# Minibinder design against a bacterial DUF1972 domain-containing protein

Target sequence: MKQSVYIIGSKGIPAKYGGFETFVEKLTEYQKDSNIQYYVACMRENSAKSGITDDQFEHNGAICFNIDVPNIGPARAIAYDIAAVNKAIELAKKNKDEAPIFYVLACRIGPFISGLKKKFVQSEAVCW

Starting binder: GKKVRPIKIEVFFADGSEKEYFFYLEDDDGDFVFSDDDIKKMIKILQEIIKLNKNSNTMPIIVIQPPP

Folding the sequences together gives this model.
Amino acid sequence: MKQSVYIIGSKGIPAKYGGFETFVEKLTEYQKDSNIQYYVACMRENSAKSGITDDQFEHNGAICFNIDVPNIGPARAIAYDIAAVNKAIELAKKNKDEAPIFYVLACRIGPFISGLKKKFVQSEAVCW
Amino acid sequence: GKKVRPIKIEVFFADGSEKEYFFYLEDDDGDFVFSDDDIKKMIKILQEIIKLNKNSNTMPIIVIQPPP
């Protein structure tokens, strides 16, 4: 079975610009035939720039999932990252992933990372 | 011009253990530039984490942080 890796914190792929975005583009491209199944969080409006309207789509073999975030000004990026993490957890549960890896490209969700660490350290099997 | 900037990769395991990796990446006007060698190194690290995760059946969190 493939190892699931959920990528959080970029605006998504397909990508031509952005440090983290182009990193994810290249990472998934180089890993197309690997033992890894990538899941990539995407901002819906970013995906729309590529003509993509579906809630999920495939790019470079990765399963990309679009996140809707209200336009709440400067906090929007943080809200996006939190919503993306929550959706990734939901997907991992639906897929019954036994040991998913969460790959967080984050300078914006540091306080949220602490909460995420507490959840996993407590080993709450019911949470998964 | 272009500069090199440090980046830290922190890996948090469910048992509370951590691993850290330090890289220097090229910075082009505020955007990190990942060379093919950089990508290969990061893939190698990810494969190592997968092996560690397999042995402990945990859910590691990998956090890539820009420099302070």

Every structure and binding outcome here came from prediction, not measurement.

## Trial 1: I49A+I50T

In the binder's helix, I49 grazed target I101, and I50 rested against target Q3 and I36. Given I49A+I50T, the model expected greatly diminished binding. A49 still grazed I101, but T50 kept only Q3, and binder I64 lost target Y103. Shortening both side chains probably removed useful hydrophobic packing.

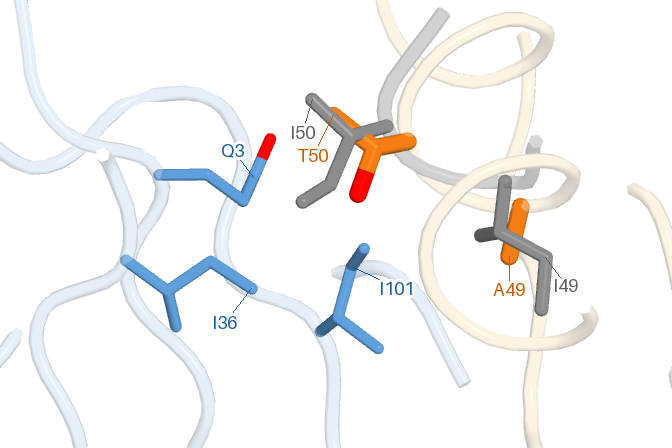
I49A+I50T near target Q3, I36 and I101, with old side chains gray, new ones orange and target residues blue. Throughout, dashed lines are the polar contacts of just the one model drawn; a bond that most other predictions lack is treated as absent in the text.

## Trial 2: I39V+K44A

Binder helix residue I39 lay against target F23, K26 and Y30, while K44 had no lasting contact. Our model suggested that the pair enhanced recognition, and it became the current lead. V39 kept the same partners, A44 stayed free, and binder L46 gained target I101. The helix may have settled more snugly, though neither mutation was tested alone.

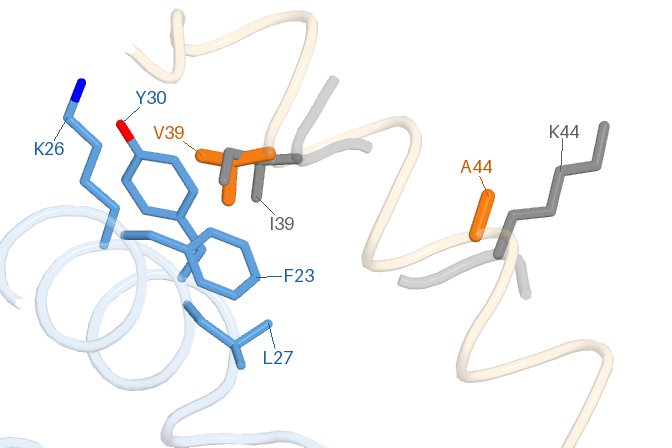
I39V+K44A with target F23, K26, L27 and Y30.

## Trial 3: E18Y+L46F

E18, in the binder's second strand, made no consistent contact, whereas helix residue L46 touched target I36, Y38 and I101. The variant was predicted to bind far less strongly than the current lead and could not be placed reliably on the target. Phenylalanine may have been too bulky for leucine's site, but E18Y could also have contributed.

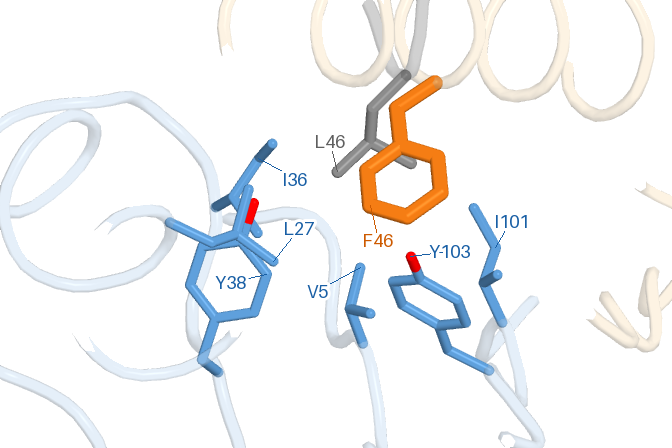
L46F among target V5, I36, Y38, I101 and Y103.

## Trial 4: I49T+P60V

Binder I49 brushed target I101. P60, in the third strand, leaned on that residue and shared a backbone hydrogen bond with target F102. With both mutations, the model expected much improved binding, and both were carried forward.

T49 had no stable contact, while V60 kept proline's partners and added a backbone bond to target P100. Binder I7, L46 and N57 gained target F20, V5 and E98, respectively. Valine has the backbone NH that proline lacks, which plausibly extended the strand pairing, although the contribution of I49T was not isolated.

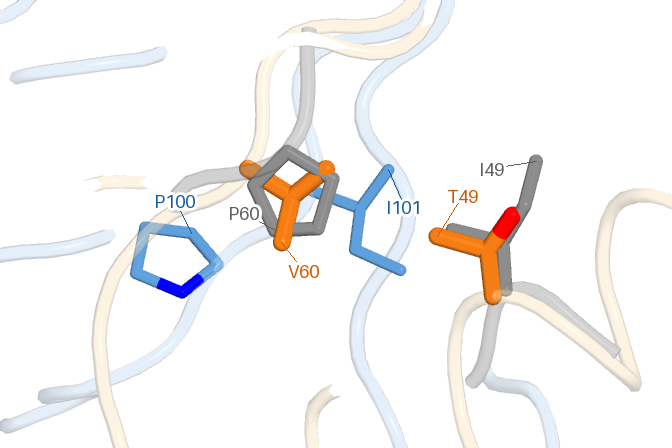
I49T+P60V beside target P100 and I101.

## Trial 5: V63I

V63, in the binder's third strand, touched target C107 and I113. Our model suggested that V63I left recognition essentially unaffected, so valine stayed. I63 retained only C107, and its extra carbon apparently offered no net benefit.

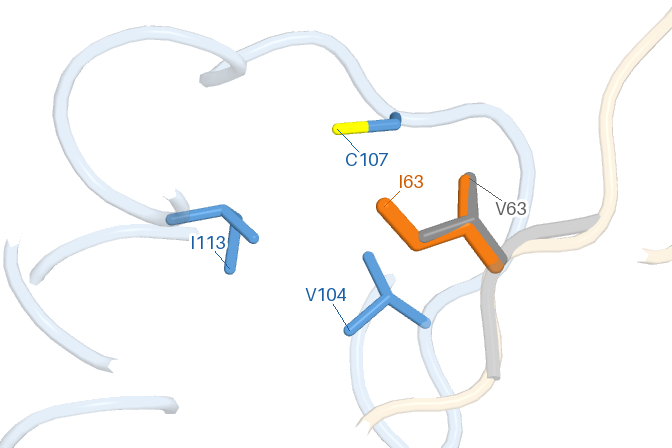
V63I with target V104, C107 and I113.

## Trial 6: T58G

T58, in the loop before the binder's third strand, skimmed target E98 and A99. In the prediction, the variant bound less strongly than the current lead. G58 skimmed those residues and P100, but binder I7, D36 and V63 lost packing with target F20, Y30 and C107, respectively. Flexible glycine may have loosened a loop that helped align the binder.

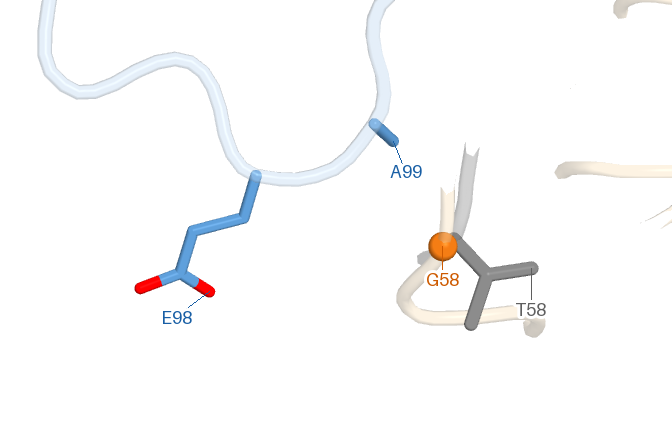
T58G beside target E98 and A99.

## Trial 7: T58S+I62Y

Binder T58 lightly touched target E98 and A99. Strand residue I62 lay against target I101 and Y103, with backbone bonds to F102 and V104. Given these mutations, the model expected sharply diminished binding.

S58 met target F120, and Y62 merely rested on V104, without the backbone bonds. Binder I7, N57 and M59 also lost contacts. Tyrosine's bulk may have disrupted strand pairing, with serine possibly altering the loop too.

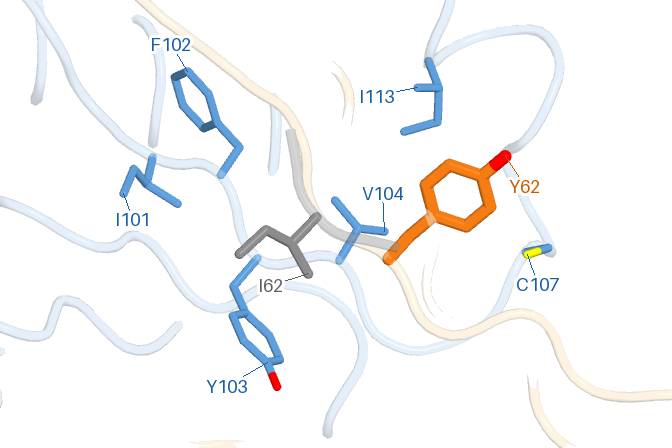
I62Y with target I101, F102, Y103 and V104.

## Trial 8: I64V

I64, in the binder's third strand, touched target Y103 and L105 and formed backbone bonds with V104 and A106. Our model suggested that I64V enhanced recognition, and it joined the current lead. V64 preserved these interactions, and both it and binder F32 gained target F20. The smaller side chain, still well suited to a strand, probably made room for that aromatic ring.

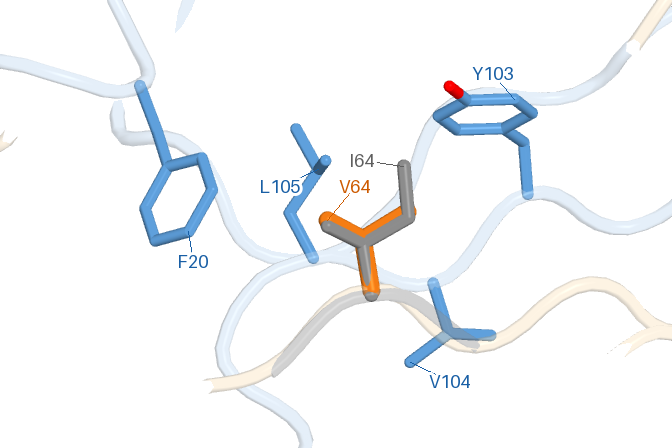
I64V with target F20, Y103, V104 and L105.

## Trial 9: A14D

Binder loop residue A14 had no persistent target contact. The variant seemed, by prediction, to bind about as strongly as the current lead and was not kept. D14 also found no partner, so its charge probably remained in solvent.

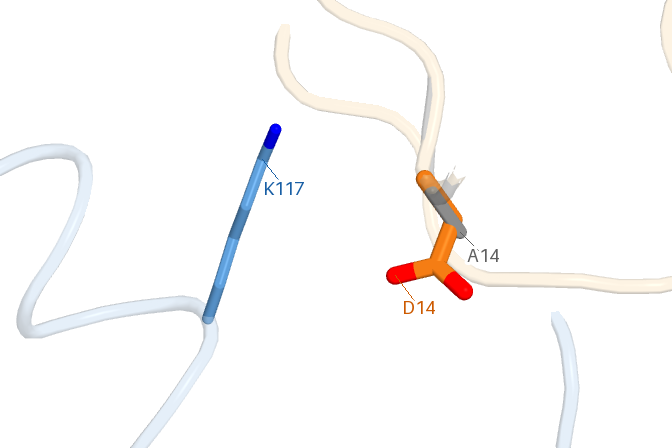
A14D with target K117.

## Trial 10: F13K+L46K

F13, in the binder's first strand, grazed target K117, while L46 nestled among target V5, I36, Y38, I101 and Y103. With both lysines, expected binding fell steeply, and no dependable bound structure emerged. Burying a charge at position 46 was a likely cost, although F13K might also have disturbed the binder's fold.

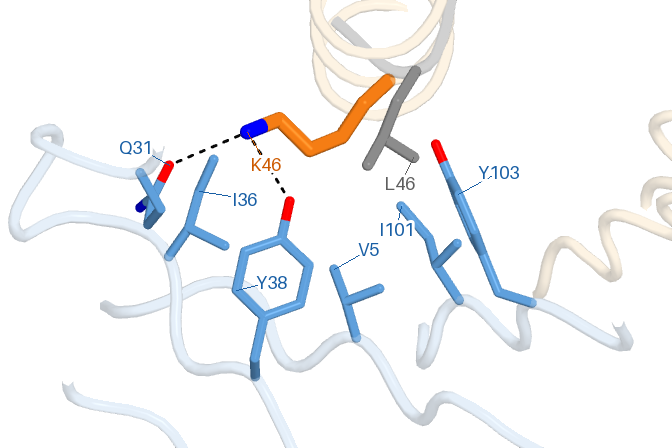
L46K among target V5, I36, Y38, I101 and Y103.

## Trial 11: F34W+I50V

Binder loop residue F34 contacted target G19, F20 and F23, and its backbone hydrogen-bonded to K26. Helix residue I50 touched target Q3 and I36. Our model suggested that the pair hindered recognition.

W34 kept these partners, now hydrogen-bonding to the G19 backbone, and V50 retained Q3 and I36. However, binder I7 and F32 lost target F20, and binder V39 lost target F23. The larger ring may have displaced its neighbours, though I50V could have shared responsibility.

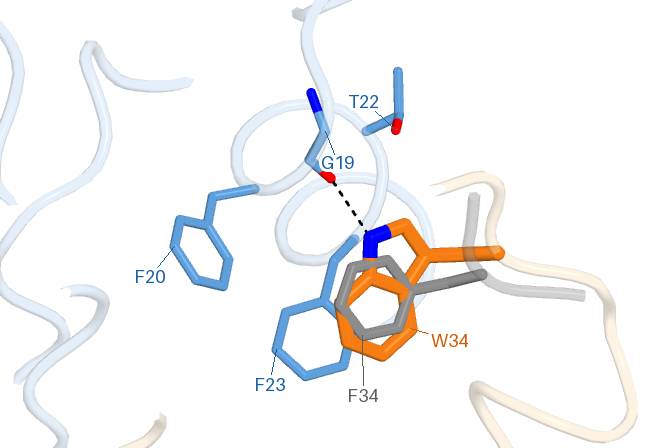
F34W with target G19, F20, T22 and F23.

## Trial 12: T58F

Binder loop residue T58 brushed target E98, A99 and P100. The variant was computed to bind far less strongly than the current lead. F58 reached target I101 and formed a backbone bond with F102, both previously partners of binder V60. Binder M59 gained target L116, while binder I7, L46 and N57 lost contacts. This suggested a shifted strand alignment, with threonine better suited to holding the loop in place.

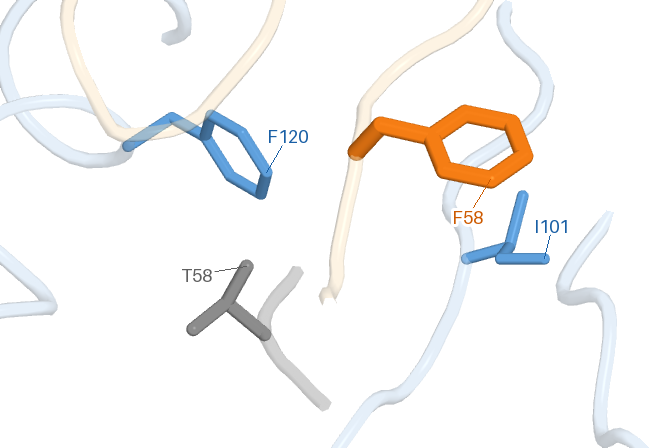
T58F near target I101 and F120, with the old binder overlaid on the new pose.

## Trial 13: Q47L+V60E

Binder helix residue Q47 hydrogen-bonded to target Q31 and N35. Strand residue V60 touched target I101 and paired with the P100 and F102 backbone. Given Q47L+V60E, the model expected much weaker binding.

L47 only grazed target Q31 and I36, E60 kept the backbone bonds but lost I101, and binder L46 lost target I36. Either mismatch could have mattered: leucine cannot form side-chain hydrogen bonds, and glutamate suits hydrophobic surfaces poorly.

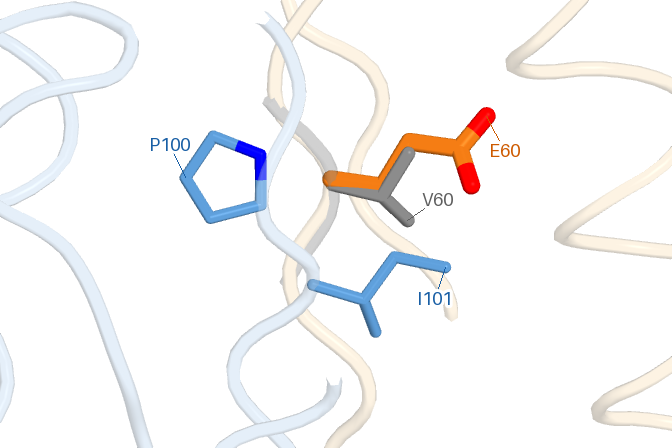
V60E beside target P100 and I101.

## Trial 14: A14K+F32T

In the binder's loops, A14 lacked a regular partner and F32 lay against target F20. Our model suggested that the pair severely hindered recognition. K14 reached target E124, T32 only brushed target G19, and binder N57, M59 and V63 lost contacts. Lost aromatic packing was a plausible cause, but lysine may also have shifted the binder.

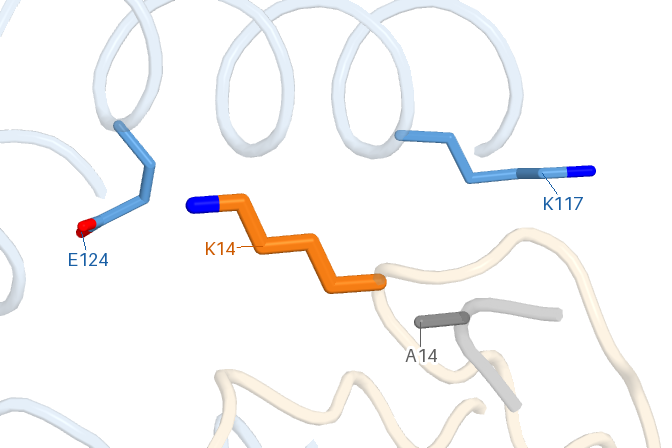
A14K with target K117 and E124.

## Trial 15: F34M+L46R

Binder F34 covered target G19, F20 and F23, and L46 filled the pocket around target I36 and Y38. The variant's predicted binding was far weaker than the current lead's. M34 kept only F23 and its backbone bond to target K26. R46 touched target I36 and Y103 and hydrogen-bonded to Y38, but lost V5 and I101. That bond probably could not offset a partly buried charge and reduced packing at both sites.

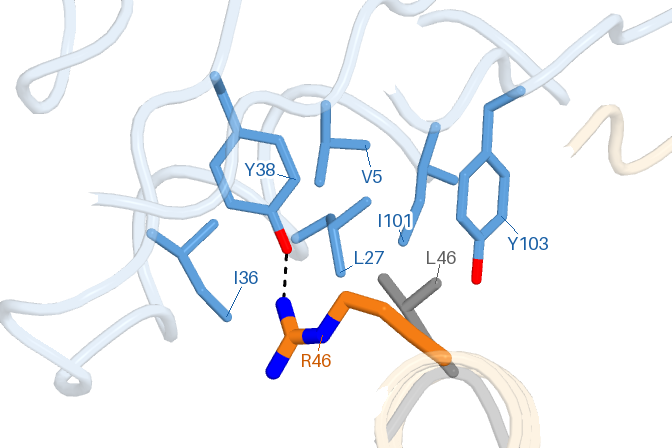
L46R among target V5, I36, Y38, I101 and Y103.

## Trial 16: M59L

M59, just before the binder's third strand, spanned target P100, F102, K117 and F120. Given M59L, the model expected diminished binding. L59 kept only F102 and F120, and binder N57, I61 and V63 also lost contacts. Branched leucine presumably lacked methionine's reach and flexibility.

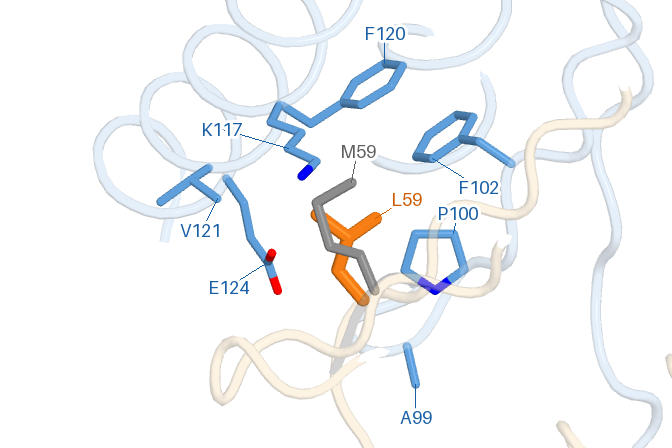
M59L with target P100, F102, K117 and F120.

## Trial 17: L46Q+T58F

Binder L46 occupied its hydrophobic pocket, while T58 skimmed the target's E98–P100 loop. Our model suggested that the pair greatly hindered recognition. Q46 hydrogen-bonded to target Q31 and Y38 but packed only against Y38, and F58 met target K117. Binder Q47 traded target N35 for D33. T58F had been very unfavorable alone, so the cost of L46Q remained uncertain despite its lost packing.

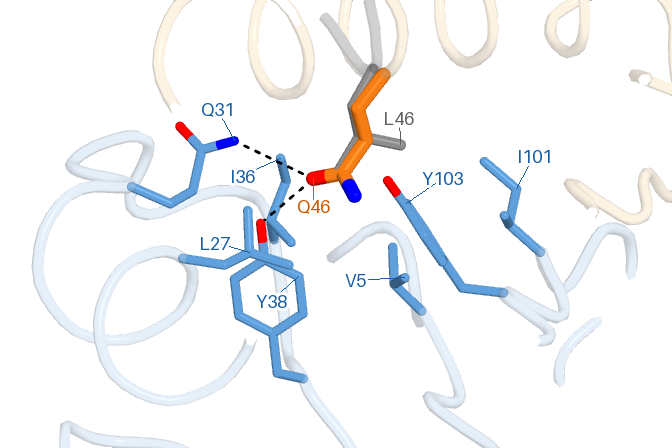
L46Q among target Q31, I36, Y38, I101 and Y103.

## The best design and what the target wants

The best design carried I39V+K44A+I49T+P60V+I64V and had a confidently modelled interface, with predicted binding far better than the start.

Final binder: GKKVRPIKIEVFFADGSEKEYFFYLEDDDGDFVFSDDDVKKMIAILQETIKLNKNSNTMVIIVVQPPP

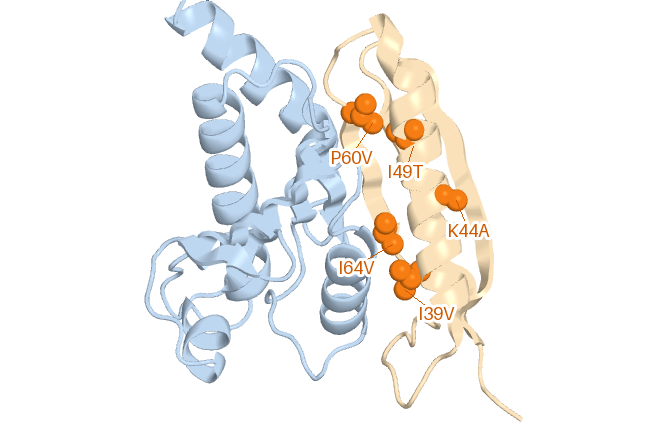
The final complex, with the target pale blue, the binder pale orange and side chains changed from the start as orange spheres.

The predictions favored a binder strand pairing with target P100–A106 through positions 60, 62 and 64, with β-branched hydrophobic side chains: valine, isoleucine and valine. Just before it, they preferred threonine at 58 and long, flexible methionine at 59.

On the binder's helix, the favored design placed leucine at 46 in the hydrophobic pocket, nonpolar residues at 39, 42, 43 and 50, and polar D36 and Q47 against target K26/Y30 and Q31/N35. Binder F32 and F34 supplied aromatic packing around target F20 and F23.

The predictions argued against glycine or phenylalanine at 58 and leucine at 59. On the weaker evidence of paired mutations, they also disfavored charged or aromatic residues at 46, proline or glutamate at 60, tyrosine at 62, smaller residues at 50, and replacing F32, F34 or Q47.